Interviewer: The target is an OmpH family outer membrane protein from Saprospiraceae: MKNFNIPFVLVCMLLMTYACKEAGSSAAQPAAEGTGIKIAYVNGDSILTNYKEFKKESEAMEIKQRKAEEQLQSKGAALEKEIMAYQQKAQTGTMTGKEMEAREKYLSTRQEAIMAERDKMAQEIMSETAQINKRLQAVMQEKLNEIKKQEGYDFILSYIEGGQVLVANEKYDITEKVLKALNEGDAPSTTTDTTAKK

The starting nanobody is: QVQLVESGGGLVQAGGSLRLSCAASGRISSNYYMGWFRQAPGKERDIVAAISWSGSLTYYADSVKGRFTISRDNAKNTVYLQMNSLKPEDTAVYYCNAGSLLSIAGPFGESWGQGTQVTVSS

Here is the predicted structure of the unmutated complex.
């Protein structure tokens, strides 16, 4: 008991001095590793432009969207002309009340049908878009996780105009590496650029 | 690049109305959608409404159909969300996004505006 107290007090002072330095670790470990966090960024606009599968799916959806819009615009323009013609004729006072009622019902039914078709087309396009985005997001996340593990990154940031990353040193840019993984799958060291400027 | 600035949020009583605006700067392709999304505390960001460049295709979430109207003014590069008959459940931060159909709702959603708070009190 007494030997434990006296040697323990002196050893504790020396151990507390070493323990504080070692426990603090600030002098040796953190200073030696002052770069602590490994960060990279990906240019979001470059991915949207050069990711082949995204571009392919986006172009297919644009065609589908354009066809839907052309059909709706044609039907809408025809209905608009009929409405204008009705309004002009109604102002002449040559239509009976029954004729006006029947014409207004017909035009209203046509408008409701066009709006229903628009809603159906928009819902189908948005549903397909959500499925494609879910699939592409899963692939993107998988490739980013692989690169993160391979390179030892702690964070991979999205760099886009108007985002939270205002400026960045281009040496941290891994966009080309990510694009190769997305476009070529298992060929990360290949320098082939198949998505040159469009 | 497109930059987006939302405005028009605020505090309103249930049953009231607000009009949100999203001004876009930069070039917008004729195949671009513009859309409104909202995020309530503790929830994911959900689509509210979207409109094609021509305005001929519009989408509304079921929860807002008949109460909200999306429109656009291409001369001003601006999209509007007219919100009528507001409910406490509509309380959220409202975000604008613009891009191709896949990019507006896709994994690259970092092209959002800053958001505007809408609070509907009972």
């Amino acid at each position: 008991m007494k030997n434990f107290n006296i040697p323990f007090v002196l050893v504790c002072m020396l151990l507390m001095t070493y323990a504080c330095k070692e426990a603090g670790s600030s002098a040796a470990q953190p200073a030696a590793e002052g770069t602590g966090i490994k960060i990279a960024y990906v240019n979001g606009d470059s991915i949207l432009t050069n990711y082949k599968e995204f571009k392919k799916e986006s172009e297919a959806m644009e065609i589908k969207q354009r066809k839907a819009e052309e059909q709706l615009q044609s039907k809408g323009a025809a209905l608009e002309k009929e409405i204008m013609a009705y309004q002009q004729k109604a102002q002449t006072g040559t239509m009976t009340g029954k004729e006006m009622e029947a014409r207004e019902k017909y035009l209203s039914t046509r408008q409701e049908a066009i709006m229903a078709e628009r809603d159906k087309m928009a819902q189908e396009i948005m549903s397909e878009t959500a499925q494609i985005n879910k699939r592409l997001q899963a692939v993107m996340q998988e490739k980013l996780n692989e690169i993160k593990k391979q390179e030892g990154y702690d964070f991979i940031l999205s760099y886009i105009e108007g985002g939270q990353v205002l400026v960045a040193n281009e040496k941290y840019d891994i966009t080309e590496k990510v694009l190769k993984a997305l476009n070529e799958g298992d060929a990360p060291s290949t320098t082939t650029d198949t998505t040159a400027k469009k | 690049q497109v930059q987006l600035v939302e405005s028009g949020g605020g505090l309103v009583q249930a049953g009231g109305s607000l009009r949100l605006s999203c001004a876009a700067s930069g070039r917008i392709s004729s195949n671009y959608y513009m859309g409104w999304f909202r995020q309530a505390p503790g929830k994911e960001r959900d689509i509210v409404a979207a409109i094609s460049w021509s305005g001929s295709l519009t989408y509304y979430a079921d929860s807002v159909k008949g109460r909200f109207t999306i429109s656009r003014d291409n001369a001003k590069n601006t999209v509007y969300l007219q919100m009528n008959s507001l409910k406490p459940e509509d309380t959220a931060v409202y975000y604008c996004n613009a891009g191709s159909l896949l990019s507006i709702a896709g994994p690259f959603g970092e092209s959002w505006g800053q958001g505007t708070q809408v609070t509907v009190s009972s």

All structures and binding outcomes here are computed, not measured.

With each chain numbered sequentially, what does L57I do in the binder's CDR2?

Designer: L57 rests against target helix residues E69 and L72. The mutant is expected to be a weaker binder than the starting design, which remains the incumbent. No reliable pose emerges, but branching closer to the backbone may fit this surface poorly.

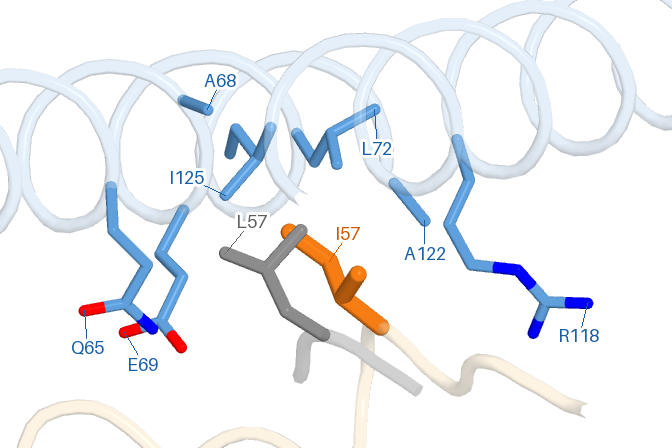
L57I is shown near target E69 and L72, with the old side chain gray, the new one orange and target residues blue. In every panel, a dashed line is a polar contact in that particular model; a bond that most other predictions lack is treated as absent in the text.

Interviewer: What about T58A+Y59N+G99W?

Designer: Binder T58 grazes target R118, D119 and A122, Y59 lies against target M126, and G99 in CDR3 has no stable partner. A weaker binder is expected. Its placement is uncertain, though losing the aromatic cover over methionine could contribute.

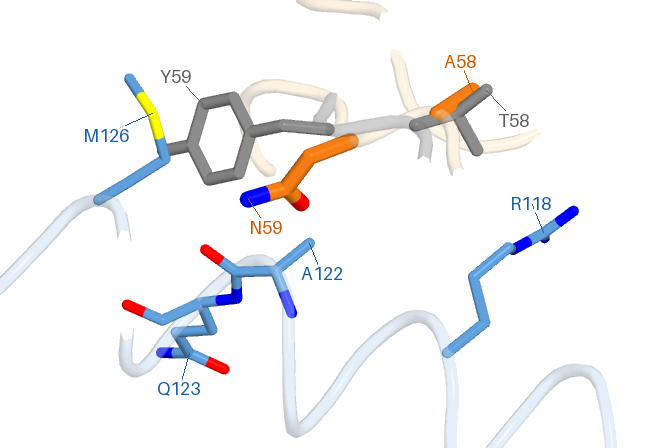
Y59N and T58A are overlaid on the earlier pose near target R118, A122 and M126.

Interviewer: And S56R+L101Y?

Designer: Binder S56 skims target E69, L72 and R118, while L101 nestles against target I125, M126 and T129. This pair is also expected to be a weaker binder. Both side chains grow, but without a dependable pose, crowding is only a guess.

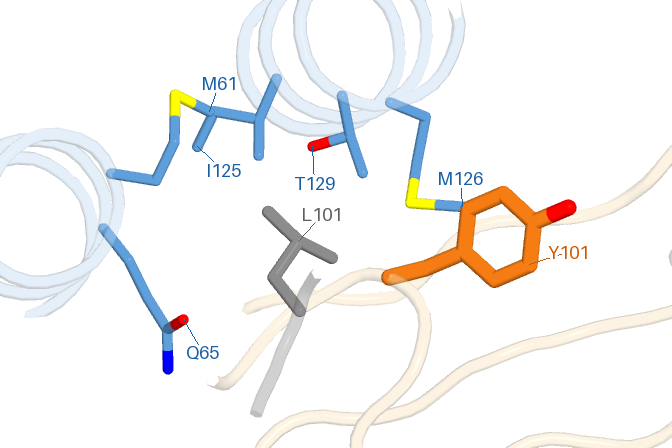
L101Y is overlaid on the earlier pose near target I125, M126 and T129.

Interviewer: What does G99W do alone?

Designer: The glycine has no consistent target contact, and replacing it is expected to give a weaker binder. The complex is not confidently placed. Perhaps the loop, in this design, cannot accommodate a bulky ring.

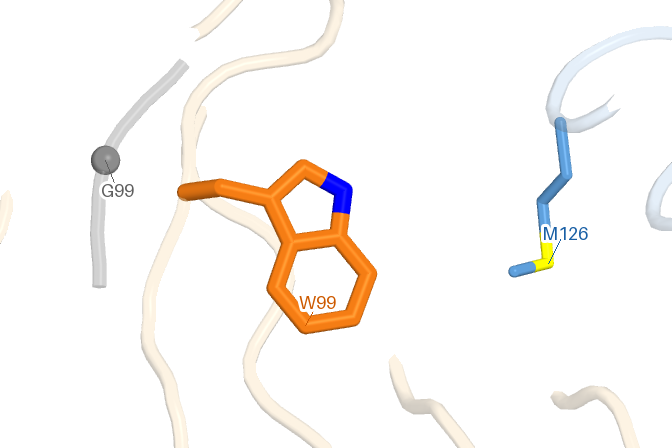
G99W is shown with target M126.

Interviewer: How does Y33N+S103I+F108V fare?

Designer: Y33 in CDR1 leans on target Q65. In CDR3, S103 brushes target L48 and F54, and F108 meets target I47, L48 and M140. The expectation is a weaker binder, with no trustworthy pose. Removing two aromatic rings may cost packing.

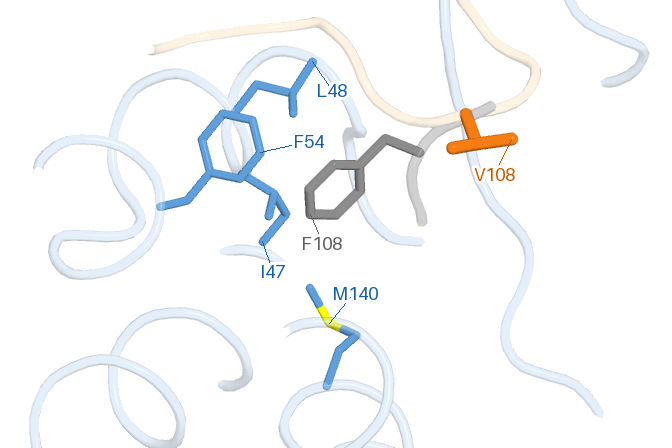
F108V is overlaid on the earlier pose near target I47, L48 and M140.

Interviewer: What happens with L101F?

Designer: This replaces the leucine against target I125, M126 and T129, and the mutant is expected to be a weaker binder. Its contacts are uncertain, but that helical patch may suit a branched aliphatic side chain better than a flat ring.

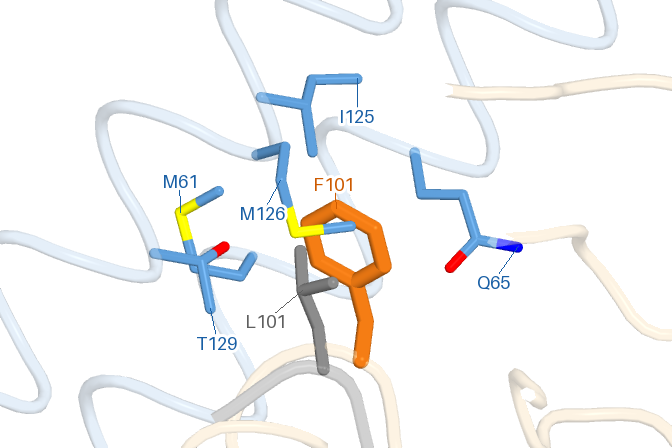
L101F is shown near target I125, M126 and T129.

Interviewer: And S56G+T58A+P107S?

Designer: Binder S56 and T58 make only glancing contacts around target R118, while P107 sits against target Q137. This mutant is expected to be a stronger binder and becomes the incumbent. The new residues touch lightly, with S107 near target N133 and Q137, but binder L57 gains packing with target Q65, and L102 with target N133. More flexible loops may let those leucines settle, although no single substitution can take the credit.

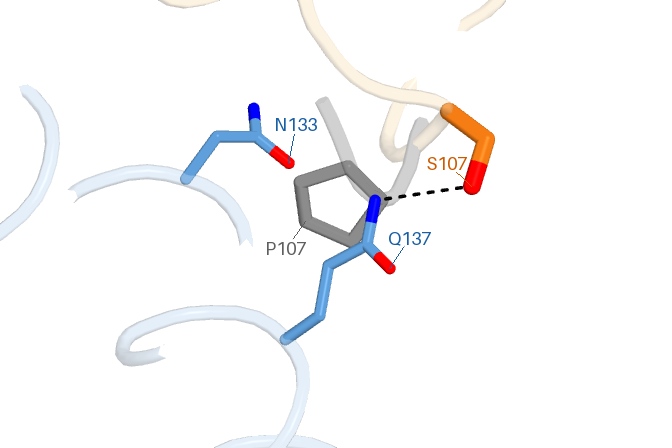
P107S is shown with target N133 and Q137.

Interviewer: On that background, what about Y33M+G56D+L101Y?

Designer: Binder Y33 contacts target Q65, G56 lies lightly by target E69, and L101 covers target I125, M126 and T129. The result is expected to be a weaker binder. In a shifted pose, M33 meets target M126, Y101 hydrogen-bonds to target Q65, and binder I104 gains target F54 and L136. However, D56 presses against target E69, and repulsion between the acids may outweigh those gains.

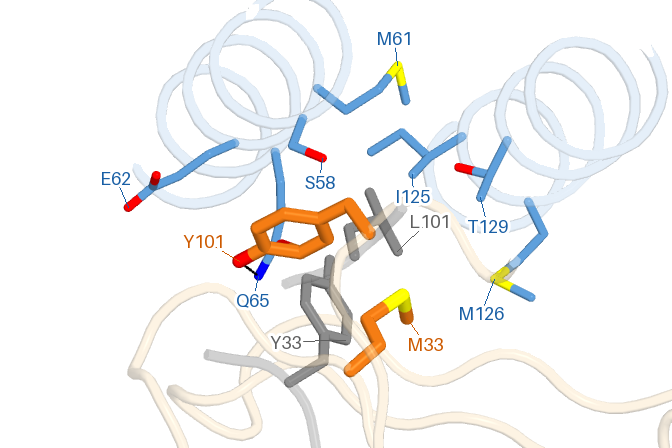
L101Y and Y33M are shown near target Q65, M126 and T129.

Interviewer: What comes of N31K+G56T+F108H?

Designer: Binder N31 hydrogen-bonds to target E62, G56 skims the surface around target E69, and F108 now contacts target L48, F54 and M140. A much weaker binder is expected. With no credible pose, the cause is open: disrupting the hydrogen bond, crowding position 56 or putting polar histidine on a hydrophobic patch could each matter.

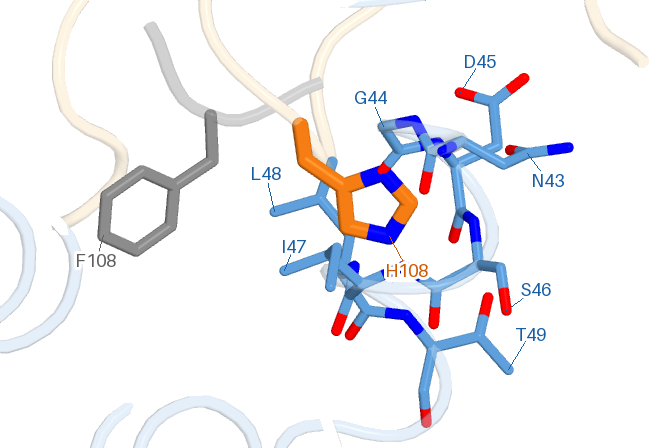
F108H is overlaid on the earlier pose near target D45, I47 and L48.

Interviewer: How about Y33F+L102A?

Designer: Binder Y33 touches target Q65. L102 sits among target F54, E57, S58, T129, I132 and N133, with a backbone hydrogen bond to N133. The mutant is expected to be a weaker binder. The pose moves, A102 has no lasting contact, and binder L101 leaves target M126. F33 spreads across target Q65, I125 and M126, and binder A50 and I104 gain packing, but apparently too little to replace the leucine.

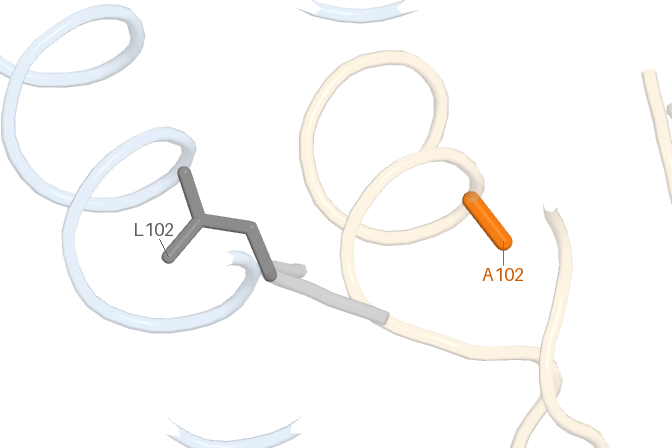
L102A is shown with the old binder overlaid on the new pose and no target residue close enough to draw.

Interviewer: What does Y33W do?

Designer: It replaces the tyrosine lying against target Q65. This is expected to be a stronger binder, and it becomes the incumbent. W33 keeps that packing, adds a hydrogen bond to Q65 and reaches target M126. The indole probably suits this spot by offering an NH to glutamine and a broad nonpolar face to methionine.

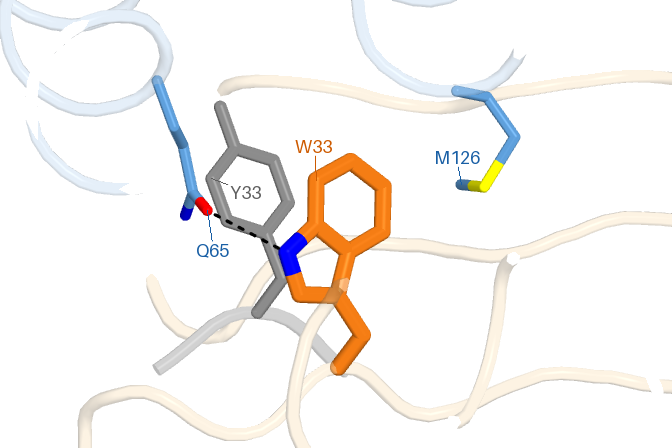
Y33W is shown with target Q65 and M126.

Interviewer: And L102V+S103W?

Designer: Binder L102 now contacts target F54, T129 and N133, keeping its backbone bond to N133, while S103 has no regular partner. The pair is expected to make a weaker binder. The pose changes: V102 meets target F54, E57, S58, M61 and I132, W103 takes over the N133 bond, and binder L101 loses target M126. Contacts remain plentiful, so they do not readily explain the decline.

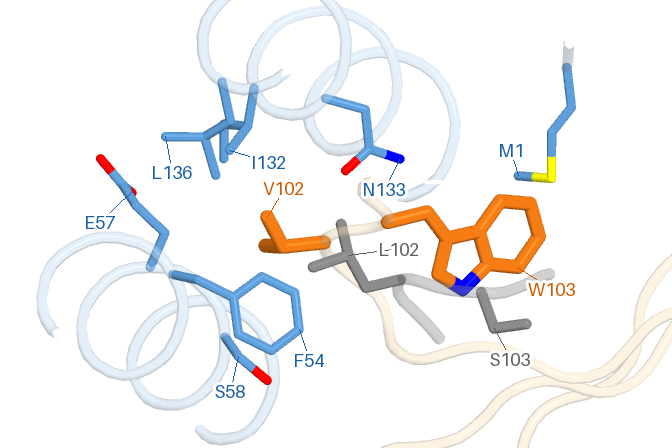
L102V and S103W are shown near target F54, I132 and N133.

Interviewer: What about G99W+F108G?

Designer: Binder G99 still lacks a stable contact, and F108 by now only grazes target Q137. A stronger binder is expected, so both substitutions carry forward. W99 just brushes target M126, and G108 target L48, but the binder repositions. Its G55 and G56 backbones hydrogen-bond to target R118, and W33 gains target A122. Meanwhile, L101 releases target I125 and M126, and L102 loses its bond to target N133.

The benefit seems to come from this new seating. Since G99W alone is unfavorable in the starting design, tryptophan may be tolerated only alongside F108G or the earlier substitutions.

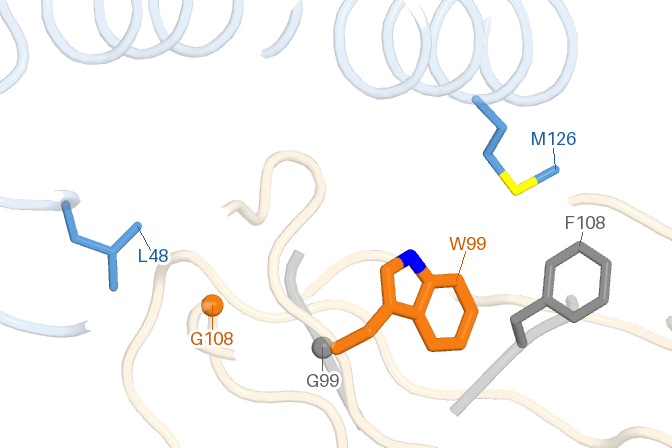
F108G and G99W are shown with target L48 and M126, the old binder overlaid on the new pose.

Interviewer: How does N31I+L101Y compare?

Designer: Binder N31 hydrogen-bonds to target E62, while L101 touches target T129 and bonds through its backbone to target N133. This mutant is expected to be a far weaker binder. Y101 keeps those contacts and adds target M61, but I31 disengages. Backbone bonds also vanish from binder G55 and G56 to target R118, and from binder Y60 to target D119. Losing this polar network plausibly explains the drop.

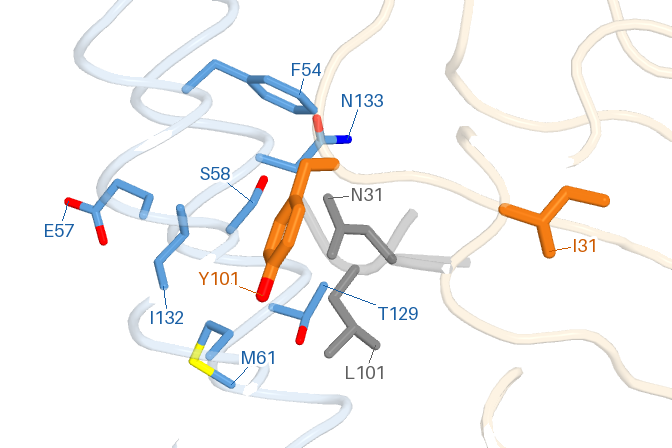
L101Y and N31I are shown with target M61, T129 and N133, the old binder overlaid on the new pose.

Interviewer: What happens with A105L?

Designer: A105 in CDR3 tucks against target I47 and M140, with a backbone hydrogen bond to target strand residue S158. The mutant is expected to be about as strong a binder, and the incumbent stays. L105 retains those contacts and reaches target V42, while binder S107 gains hydrogen bonds to the backbones of target G44 and D45. There seems to be room for leucine, without a clear reward.

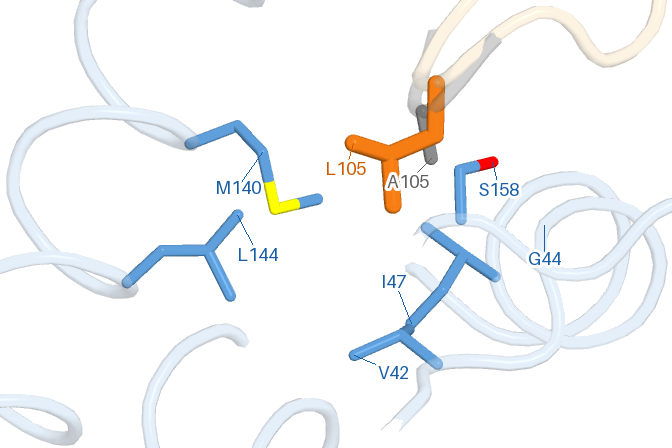
A105L is shown near target V42, I47, M140 and S158.

Interviewer: And N31S+L57I+A58T?

Designer: Binder N31 bonds to target E62, L57 fits among target Q65, E69, M121 and A122, and A58 skims target R118, D119 and A122. The expectation is a much weaker binder. S31 scarcely reaches E62, I57 retains only E69 and A122, and T58 remains peripheral. Binder W33 also loses target M126, and G55 its bond to target R118. Serine may be too short, and isoleucine again looks poorly shaped here.

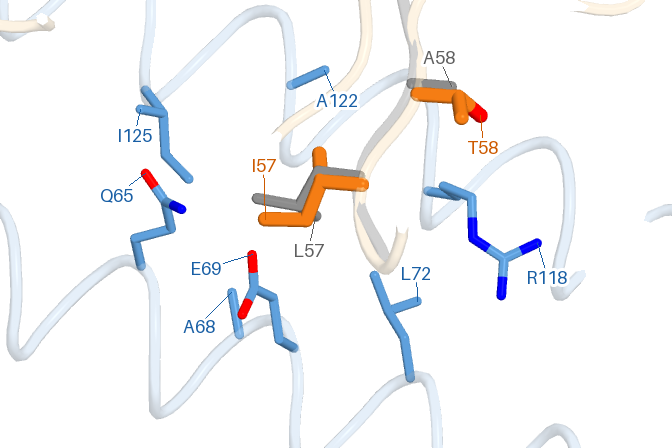
L57I and A58T are shown near target Q65, E69, R118 and A122.

Interviewer: Which design comes out best overall?

Designer: It carries Y33W+S56G+T58A+G99W+P107S+F108G: QVQLVESGGGLVQAGGSLRLSCAASGRISSNYWMGWFRQAPGKERDIVAAISWSGGLAYYADSVKGRFTISRDNAKNTVYLQMNSLKPEDTAVYYCNAWSLLSIAGSGGESWGQGTQVTVSS

It is expected to be a far stronger binder than the starting nanobody, with moderate confidence in the modelled interface.

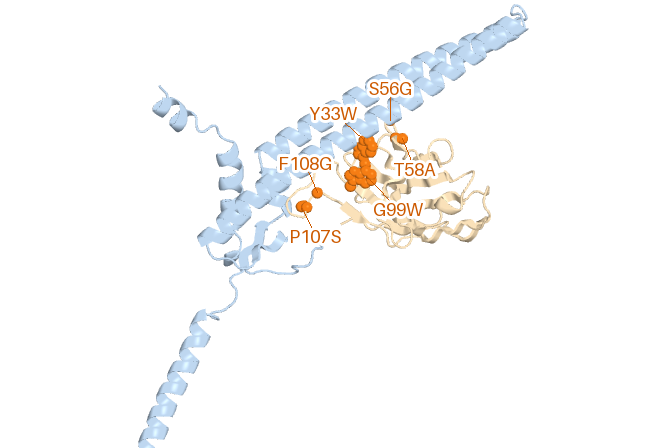
The final complex is shown with the target pale blue, the binder pale orange and side chains that differ from the start as orange spheres.

Interviewer: What does this target want from a binder?

Designer: The predictions favor aliphatic CDR3 side chains on its largely hydrophobic surface: L101 against target T129, L102 against target F54 and I132, and I104 among target L48, Y51, F54, L136 and M140. Alanine suffices at binder position 105. At 33, they favor tryptophan bridging target Q65 and M126, the only gain isolated to one substitution. Binder L57 and Y59 add packing along the helices.

Polar partners meet the target's charges: binder N31 pairs with E62, binder S52 and S54 with E69, binder S107 with D45, and framework K65 with D119. The binder's glycines at 55 and 56 offer their backbones to target R118.

The predictions argue against isoleucine at binder position 57 and aromatic rings at 101. Less directly, because the substitutions come in combinations, they discourage shrinking L102, replacing N31 or placing an acid at 56 beside target E69. They support W99 only in the company of G108 and the other retained substitutions.